# Mutating a minibinder against a Halorubrum lipoprotein

The starting design was an 87-residue minibinder that laid its fourth helix across a hydrophobic surface of the target, with its first strand beside a target strand. The target was a Halorubrum protein annotated with a prokaryotic membrane lipoprotein lipid attachment site, possibly one domain of it. All structures and binding effects here were computed, not measured, and may be mistaken.

Target sequence: MHRRGLLAAIAASTSVAVAGCAGGENGSYEFDAEPASVPSSAASEAGYEGEEPKPFTIEQEFDVAGVNAQVSATTWAAGYENSENGSALFVASTPNASVGGQSVNPLVRADDAELIRRLLEQVDQRGIGGEGTDIEASNIENRGSETRTILGEEVEISILETTIDAEVDGGGGESGTVEDVPVYLYVGTVQHGEDVIALVGVHPTAVDASESLLSLMEQVEH

Starting binder: QSRLERLFRRLRRARNNREEARRLMREIRRVAREEGPTNVIFIDVDDSFFKSSLFRQLMKLFLILMALASGVVPPGTIIEIVVFRNQ

Predicted starting complex, target first:
């Protein structure tokens, strides 16, 4: 009887789907973003080198009001560097988790300049046992914004100016400090699909790389 | 804290041994819970992820920013970037 064979196939498919999707009901939540990237041809034509996006997974446990919840979030990150002028573009795709119809992703809820200031402040505090960065930013100033179309959305790109101090190693026994380097930062976020795409461009103020970075941002694929 | 610091130093030296690094990551999380509720986030990448010294520092900062942006991160969270040598 064809009807019974069909019901068996439906039941098997349903069982697999239920087993695969039951994680959230047991206090365990998984959010997996899709990668975002600049096409390699676009990057190379602009003088930038980069690799395919790489995933990293952040796992946390929360105890809220006696309820234990485990959250796993997979984020993708890609970087593109023009080593001739010291400019770089960073692209990330992170899950857009929502509670009650509102996103709990901080990239959606915060002013870009304030978010960057708060995050840099946390890095500067240097937790015990953690590896921070050998880079400091100071005097973060908002210099305006530009609107660009990214992934079919109008995105307000914040323009920030800051001064970078960093330790760099030369690889050949050289070590040095890059001190008092003024840079522009170009910061944008866009919601696309079930993800939030974060874009950060940086170049020294002495270098004219703003249009290259903004043009690459417009070519991001997700 | 001294115990936790020793474990982080051992983790940073496990660049050629992902299995040992993962064991140390689990131990670090356990010790952090025992000595006080300290949240620890690990970001593991290989060294092909970094191209130049300045780019490496900017990428580390970006990864930390994205980790902080991925959810609610309590104050005092330790974020550790673990770099493995490319095979």
């Amino acid at each position: 009887m064809h009807r019974r064979g069909l019901l068996a196939a439906i039941a098997a498919s349903t069982s697999v789907a239920v087993a695969g999707c039951a994680g959230g009901e047991n206090g365990s939540y998984e959010f997996d973003a899709e990668p975002a990237s600049v096409p390699s041809s676009a990057a190379s034509e602009a003088g930038y080198e980069g690799e395919e996006p790489k995933p990293f997974t952040i796992e946390q446990e929360f105890d809220v009001a006696g309820v234990n919840a485990q959250v796993s979030a997979t984020t993708w990150a890609a970087g593109y560097e023009n080593s001739e002028n010291g400019s770089a573009l960073f692209v990330a795709s992170t899950p857009n988790a929502s509670v009650g119809g509102q996103s709990v992703n901080p990239l959606v809820r915060a002013d870009d300049a304030e978010l960057i200031r708060r995050l840099l402040e946390q890095v500067d505090q240097r937790g015990i046992g953690g590896e921070g960065t050998d880079i400091e930013a100071s005097n973060i100033e908002n210099r305006g914004s530009e609107t660009r179309t990214i992934l079919g959305e109008e995105v307000e790109i914040s323009i920030l100016e800051t001064t970078i101090d960093a330790e760099v190693d030369g690889g050949g026994g050289e070590s040095g400090t890059v001190e008092d380097v003024p840079v522009y930062l170009y910061v944008g976020t866009v919601q696309h699909g079930e993800d939030v795409i974060a874009l950060v461009g940086v170049h020294p103020t002495a270098v004219d790389a703003s249009e290259s970075l903004l043009s690459l941002m417009e070519q991001v694929e997700h | 804290q001294s115990r936790l610091e020793r474990l982080f130093r051992r983790l940073r030296r496990a660049r050629n041994n992902r299995e040992e690094a993962r064991r140390l990551m689990r131990e670090i999380r356990r010790v952090a819970r025992e000595e006080g509720p300290t949240n620890v986030i690990f970001i593991d990448v290989d060294d092909s992820f970094f191209k130049s010294s300045l780019f490496r520092q900017l990428m580390k900062l970006f990864l930390i920013l994205m980790a902080l942006a991925s959810g609610v991160v309590p104050p005092g969270t330790i974020i550790e970037i673990v770099v493995f040598r490319n095979q």

Binder F62 sat among target F90, V91, A92 and V200, while binder L65, L68 and A69 met the target's helices. Nearby, binder F49 rested on target K54 and A77. Each mutant was made from the parent, the best design up to that point, and all mutated positions are the binder's.

## 1. Position 44

The first mutation was D to N at position 44, in the first strand, where the aspartate had no lasting contact with the target. It was predicted to strengthen binding greatly, and the mutant became the parent.

The binder settled into a new pose, with N44 pairing backbone to backbone with target T57 and hydrogen bonding to target T57 and E59. Binder S70 also gained hydrogen bonding to target Q60. Removing a negative charge beside a glutamate probably let the strands draw together.

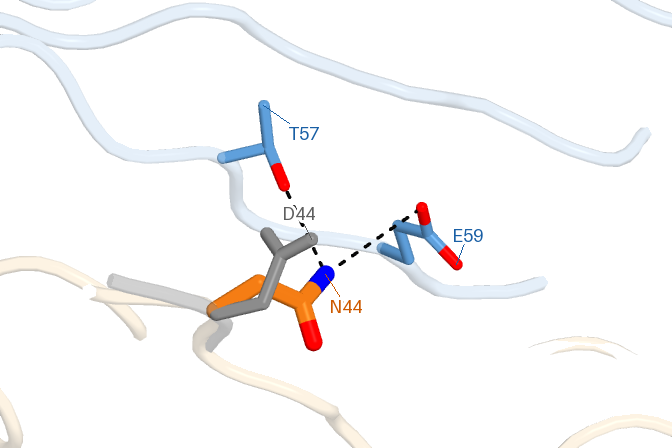
D to N at position 44 beside target T57 and E59, with the old binder laid onto the new pose (old side chain gray, new orange, target residues blue). Only one of the repeated predictions is pictured each time, with dashes for its possible hydrogen bonds; the text counts only contacts that most of the models share.

## 2. Position 61

L to R at position 61 replaced a fourth-helix leucine that lay against target L120 and I135. This was predicted to impair binding, so the parent stayed.

The arginine kept those neighbors and formed a salt bridge with target D124, but the binder moved and its F55 left target G79 and F90. The new charge pair apparently did not repay the disturbed packing.

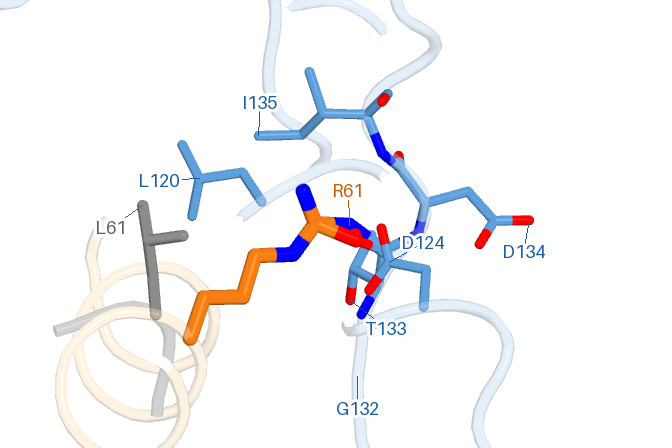
L to R at position 61, with target L120, D124, T133 and I135.

## 3. Positions 25, 49, 56 and 59

This mutant combined M to R at position 25, F to V at 49, R to M at 56 and M to Y at 59. In the parent, M25 grazed target E59, F49 covered target K54, P55 and F56, R56 had no partner, and M59 met target F90. The set was predicted to weaken binding and was dropped.

Binder R25 made a salt bridge with target E59, and Y59 bonded to the backbone of target A77, but V49 and M56 held nothing. Losing the ring at 49 may have outweighed the polar gains.

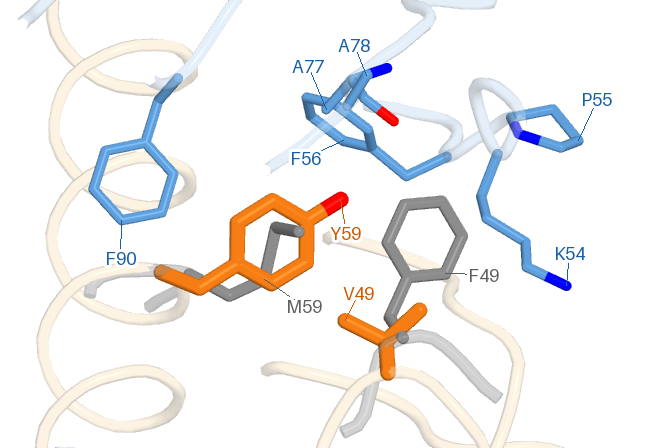
M to Y at position 59 and F to V at 49, with target K54, F56, A77 and F90.

## 4. Positions 12, 45, 55 and 74

The mutations were R to W at position 12, V to L at 45, F to L at 55 and P to V at 74. Binder R12 had been near the like-charged target R126, V45 on target F56, and F55 on target G79, E81 and F90, while P74 was unengaged. Binding was predicted to weaken, and the parent was kept.

Binder W12 and V74 found no partner, and L45 still met target F56. The smaller L55 touched target G79 and A88 but no longer F90. The fourth helix also lost packing against target A92 and V200, suggesting a looser hydrophobic center.

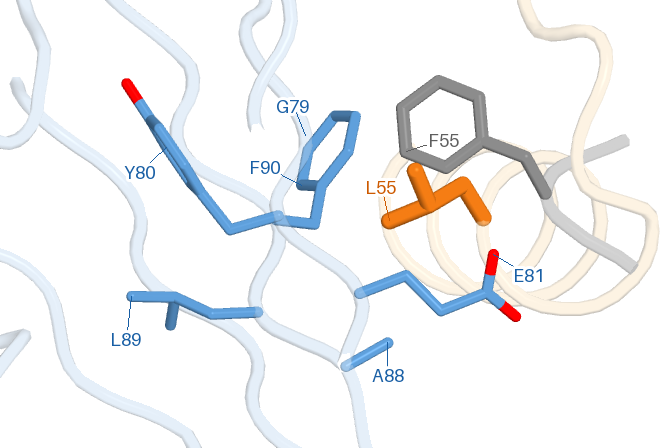
F to L at position 55, with target G79, E81, A88 and F90.

## 5. Positions 42, 56, 60 and 76

F to H at position 42 came with R to D at 56, K to R at 60 and G to S at 76. Binder F42 had paired with the backbone of target E59, K60 had brushed target G132 and T133, and the others had no regular contact. The combination was predicted to impair binding severely and was discarded.

The binder could not be placed reliably, so no contacts explain the loss or single out a mutation.

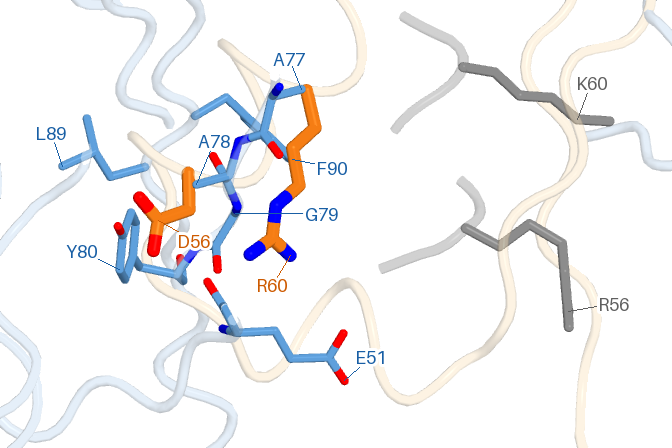
K to R at position 60 and R to D at 56, with the mutant laid onto the parent's pose near target E51, E52 and F90.

## 6. Positions 48, 70, 71 and 80

Here the mutations were S to E at position 48, S to A at 70, G to A at 71 and E to N at 80. The first three old residues hydrogen bonded to target K54, Q60 and V104, respectively, and binder E80 formed a salt bridge with target R126. The mutant was predicted to weaken binding and was not kept.

All those bonds disappeared as the binder moved, although its E48 still leaned on target K54. Their combined loss was a plausible cause.

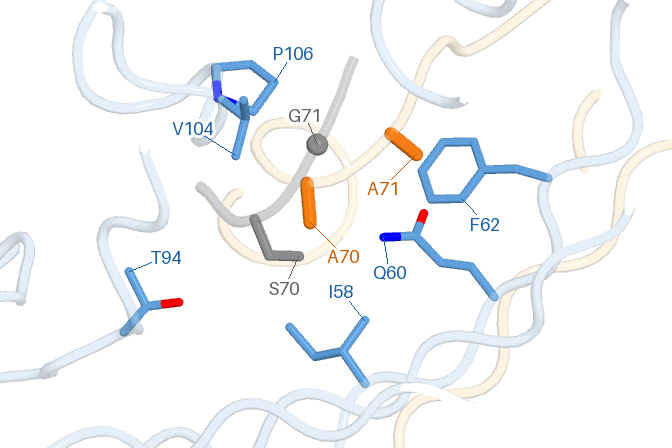
S to A at position 70 and G to A at 71, with target Q60, V104 and P106.

## 7. Position 54

L to H at position 54 altered a loop residue resting on target E81. It was predicted to leave binding about the same, and the parent stayed.

The histidine hydrogen bonded to the backbone of target E167, apparently an even trade for the leucine's packing.

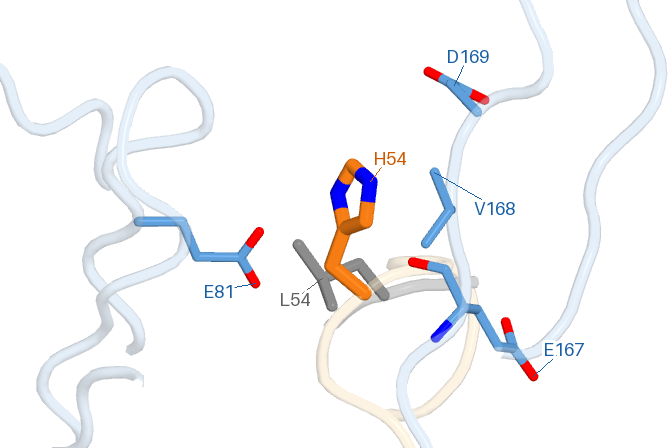
L to H at position 54, with target E81 and E167.

## 8. Positions 41, 56, 75 and 81

This mutant carried I to M at position 41, R to S at 56, P to A at 75 and I to W at 81. Of the old residues, only I41 consistently touched the target, at Q60. The mutations were predicted to impair binding and were set aside.

Binder M41 added target I58 and W81 reached target I128, but binder S70 and G71 lost their hydrogen bonds. The new side chains may have nudged the binder into a poorer fit.

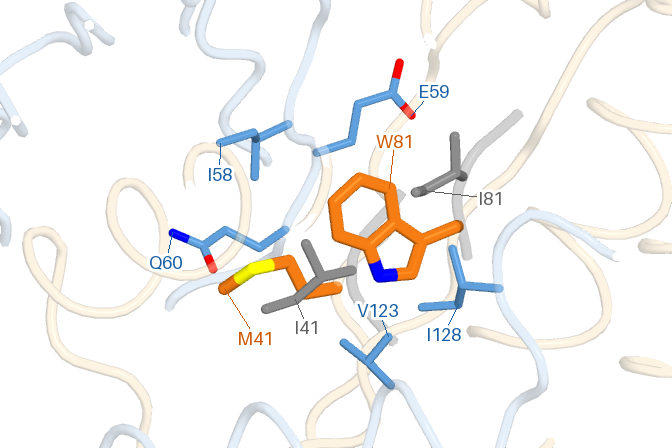
I to M at position 41 and I to W at 81, with target I58, Q60 and I128.

## 9. Positions 46, 51, 58 and 70

D to P at position 46 was joined by K to S at 51, L to G at 58 and S to A at 70. Binder D46 had been unengaged, K51 had skimmed target E51, L58 had met target F90 and V202, and S70 had bonded to target Q60. Predicted binding hardly changed, and the parent remained.

The new residues made faint contact at most. The contacts do not explain this tolerance, but it suggested that binder L58 and S70 were dispensable here.

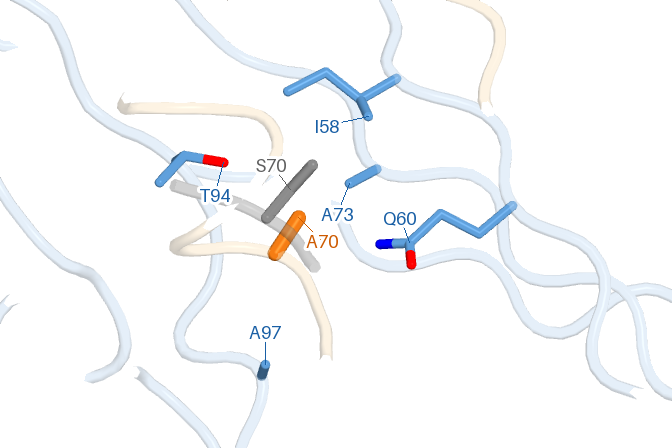
S to A at position 70, with target I58, Q60 and T94.

## 10. Positions 52, 70, 74 and 78

The mutations were S to A at position 52, S to T at 70, P to D at 74 and I to L at 78. Binder S52 had grazed target E81 and S70 had bonded to target Q60, while the others lacked partners. Binding was predicted to stay roughly level, so the parent was retained.

Binder T70 lay against target T94 instead, and the other new residues made little or no contact. Again, the serine's bonding seemed replaceable.

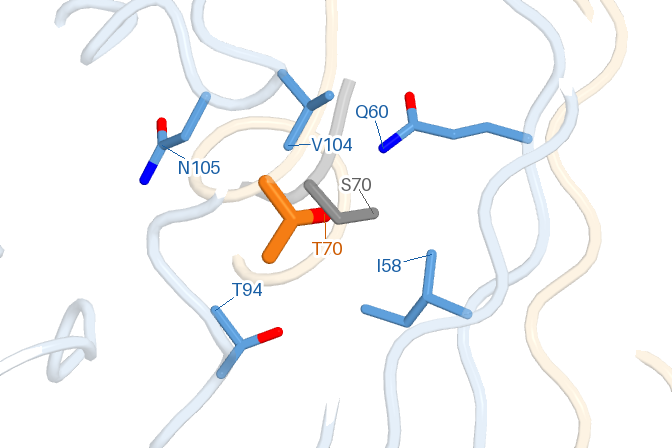
S to T at position 70, with target Q60 and T94.

## 11. Position 49

F to Q at position 49 replaced the third-helix ring that covered target K54, P55 and F56. This single mutation was predicted to weaken binding and was rejected.

The glutamine kept only target K54, and the binder shifted. A flexible, polar side chain probably could not replace the broad nonpolar face that suits a proline and another aromatic ring.

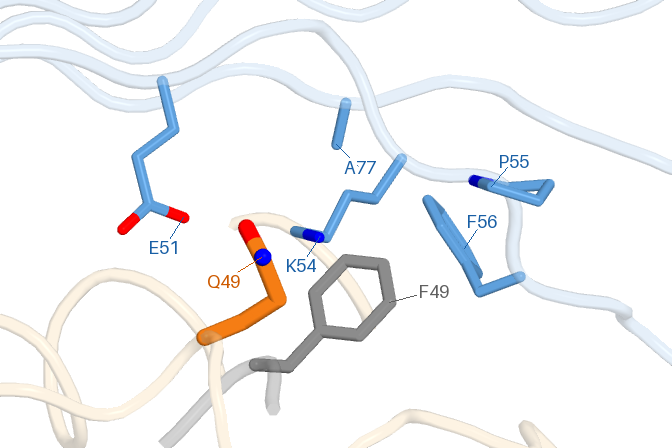
F to Q at position 49, with target K54, P55 and F56.

## 12. Positions 45, 61, 64 and 81

This mutant combined V to A at position 45, L to R at 61, I to Y at 64 and I to L at 81. Binder V45 had touched target F56, L61 target L120 and I135, and I64 target V123, while I81 had no partner. Together they were predicted to improve binding, and all four passed into the new parent.

In the altered pose, binder Y64 spanned target V123 and I128, F49 gained target A77, and the T77 backbone bonded to target R126. Binder A45 and R61 made only light contact, and L81 remained unengaged. The tyrosine's reach was a plausible contributor, since R61 alone had been unfavorable, but no mutant isolated it.

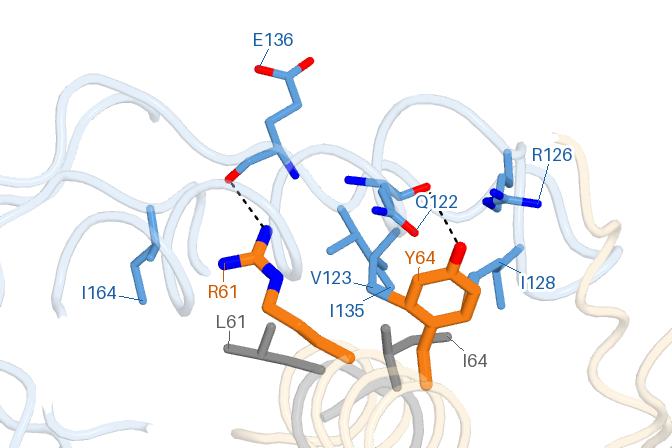
L to R at position 61 and I to Y at 64, with target V123, I128 and I135.

## 13. Positions 53, 61, 67 and 72

S to N at position 53 came with R to L at 61, A to L at 67 and V to Y at 72. Binder A67 had sat against target I58. The others had made glancing contacts: S53 with target E167, R61 with target V123, I135 and I164, and V72 with target Q60 and F62. The set was predicted to weaken binding sharply and was dropped.

Binder L61 regained target L120, and N53 and Y72 found partners, but L67 only skimmed target I58 and binder F62 lost target A77 and V91. Extra bulk at 67 or 72 may have unseated the helix.

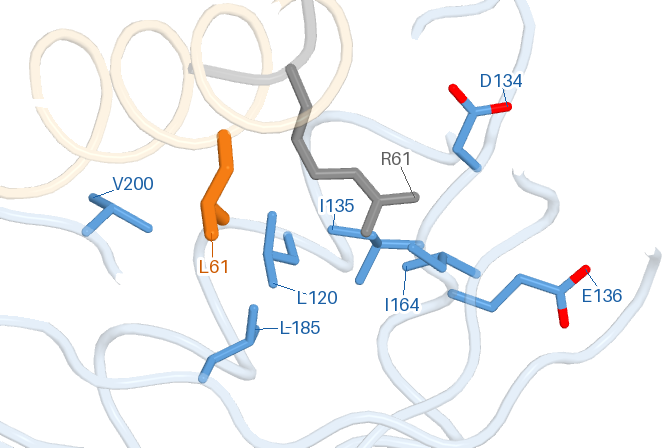
R to L at position 61, with target L120, I135 and L185.

## 14. Position 54

L to H at position 54 recurred in the newer parent, where the leucine touched target S83. No appreciable change in binding was predicted, and the leucine stayed.

The histidine's backbone bonded to target E81. This loop position seemed to accept either side chain.

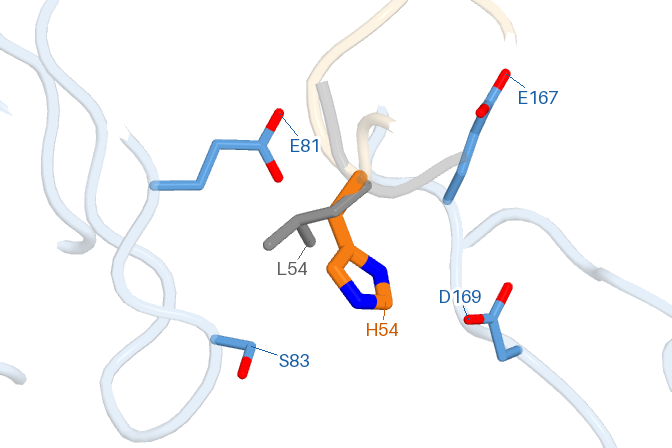
L to H at position 54, with target E81 and S83.

## 15. Positions 44, 54, 61 and 64

The mutations were N to P at position 44, L to A at 54, R to I at 61 and Y to D at 64. Binder N44 had bonded to target T57 and E59, L54 had met target S83, R61 had brushed target V123, I135 and I164, and Y64 had covered target V123 and I128. They were predicted to impair binding greatly, and the parent stood.

No dependable pose emerged, leaving only chemical inference. Proline lacks the backbone NH used in strand pairing, and aspartate at 64 would bring charge to a hydrophobic patch.

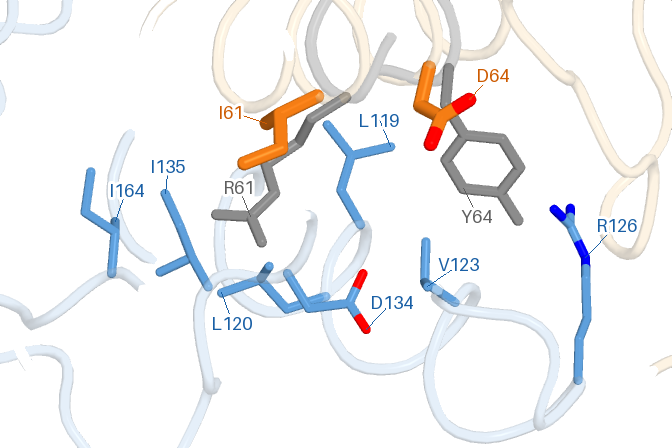
R to I at position 61 and Y to D at 64, with target L120, V123 and I135.

## 16. Position 49

F to Q at position 49 was repeated in this parent, where the ring contacted target K54, P55, F56 and A77. Binding was predicted to weaken greatly, and the phenylalanine was kept.

The glutamine left that patch and merely grazed target E51, while binder N44 lost its hydrogen bond to target E59. The ring probably anchored this end of the interface.

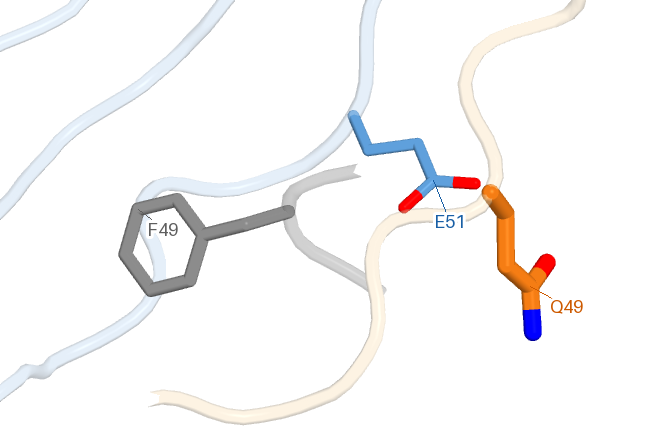
F to Q at position 49 near target E51, with the old binder laid onto the new pose.

## 17. Positions 15, 43, 54 and 60

This mutant carried R to V at position 15, I to V at 43, L to I at 54 and K to R at 60. Binder K60 had formed a salt bridge with target E131, which R15 brushed, while I43 met target F56 and L54 met target S83. The combination was predicted to impair binding severely and was not adopted.

Binder R60 lay on target I128 without the salt bridge, V43 kept target F56, and V15 and I54 made little or no contact. Binder F62 lost target A77, and M66 lost target L107. These losses may have added up, though they do not clearly explain so large an effect.

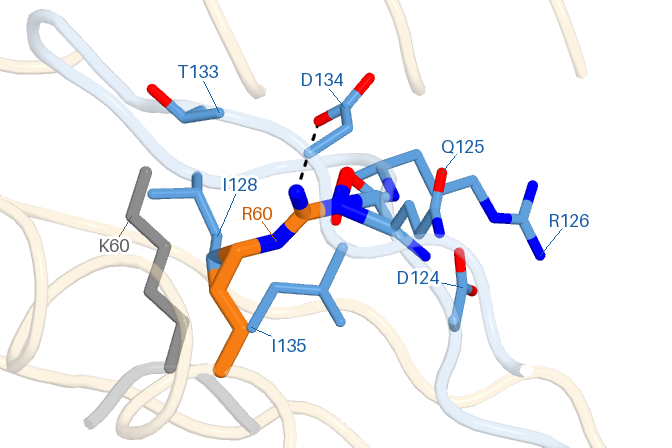
K to R at position 60, with target D124, I128 and D134.

## The final design and what the target favors

The best design was mutant 12, predicted to bind far more strongly than the start. It carried D to N at position 44, V to A at 45, L to R at 61, I to Y at 64 and I to L at 81.

Final binder: QSRLERLFRRLRRARNNREEARRLMREIRRVAREEGPTNVIFINADDSFFKSSLFRQLMKRFLYLMALASGVVPPGTIIELVVFRNQ

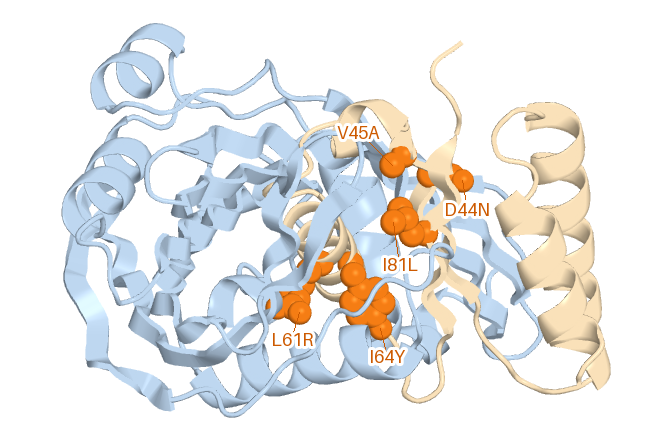
The final complex, with the target pale blue, the binder pale orange and the side chains that differ from the start as orange spheres.

The predictions most clearly favored neutral asparagine over aspartate at binder position 44, beside target T57 and E59, and phenylalanine at 49 over target K54, P55 and F56. The favored designs also kept a hydrophobic center, with binder F55, F62 and M66 on the target sheet around F90 and A92. Combined mutations gave weaker support for tyrosine at 64 against target V123 and I128, a small residue at 67, and lysine at 60 near target E131.

Binder positions 54 and 70 tolerated some substitution, while the choice at 61 appeared to depend on accompanying mutations. The predictions argued against small or polar residues at 49 and, less certainly, against proline at 44, negative charge at 64, and new peripheral contacts gained at the expense of central packing.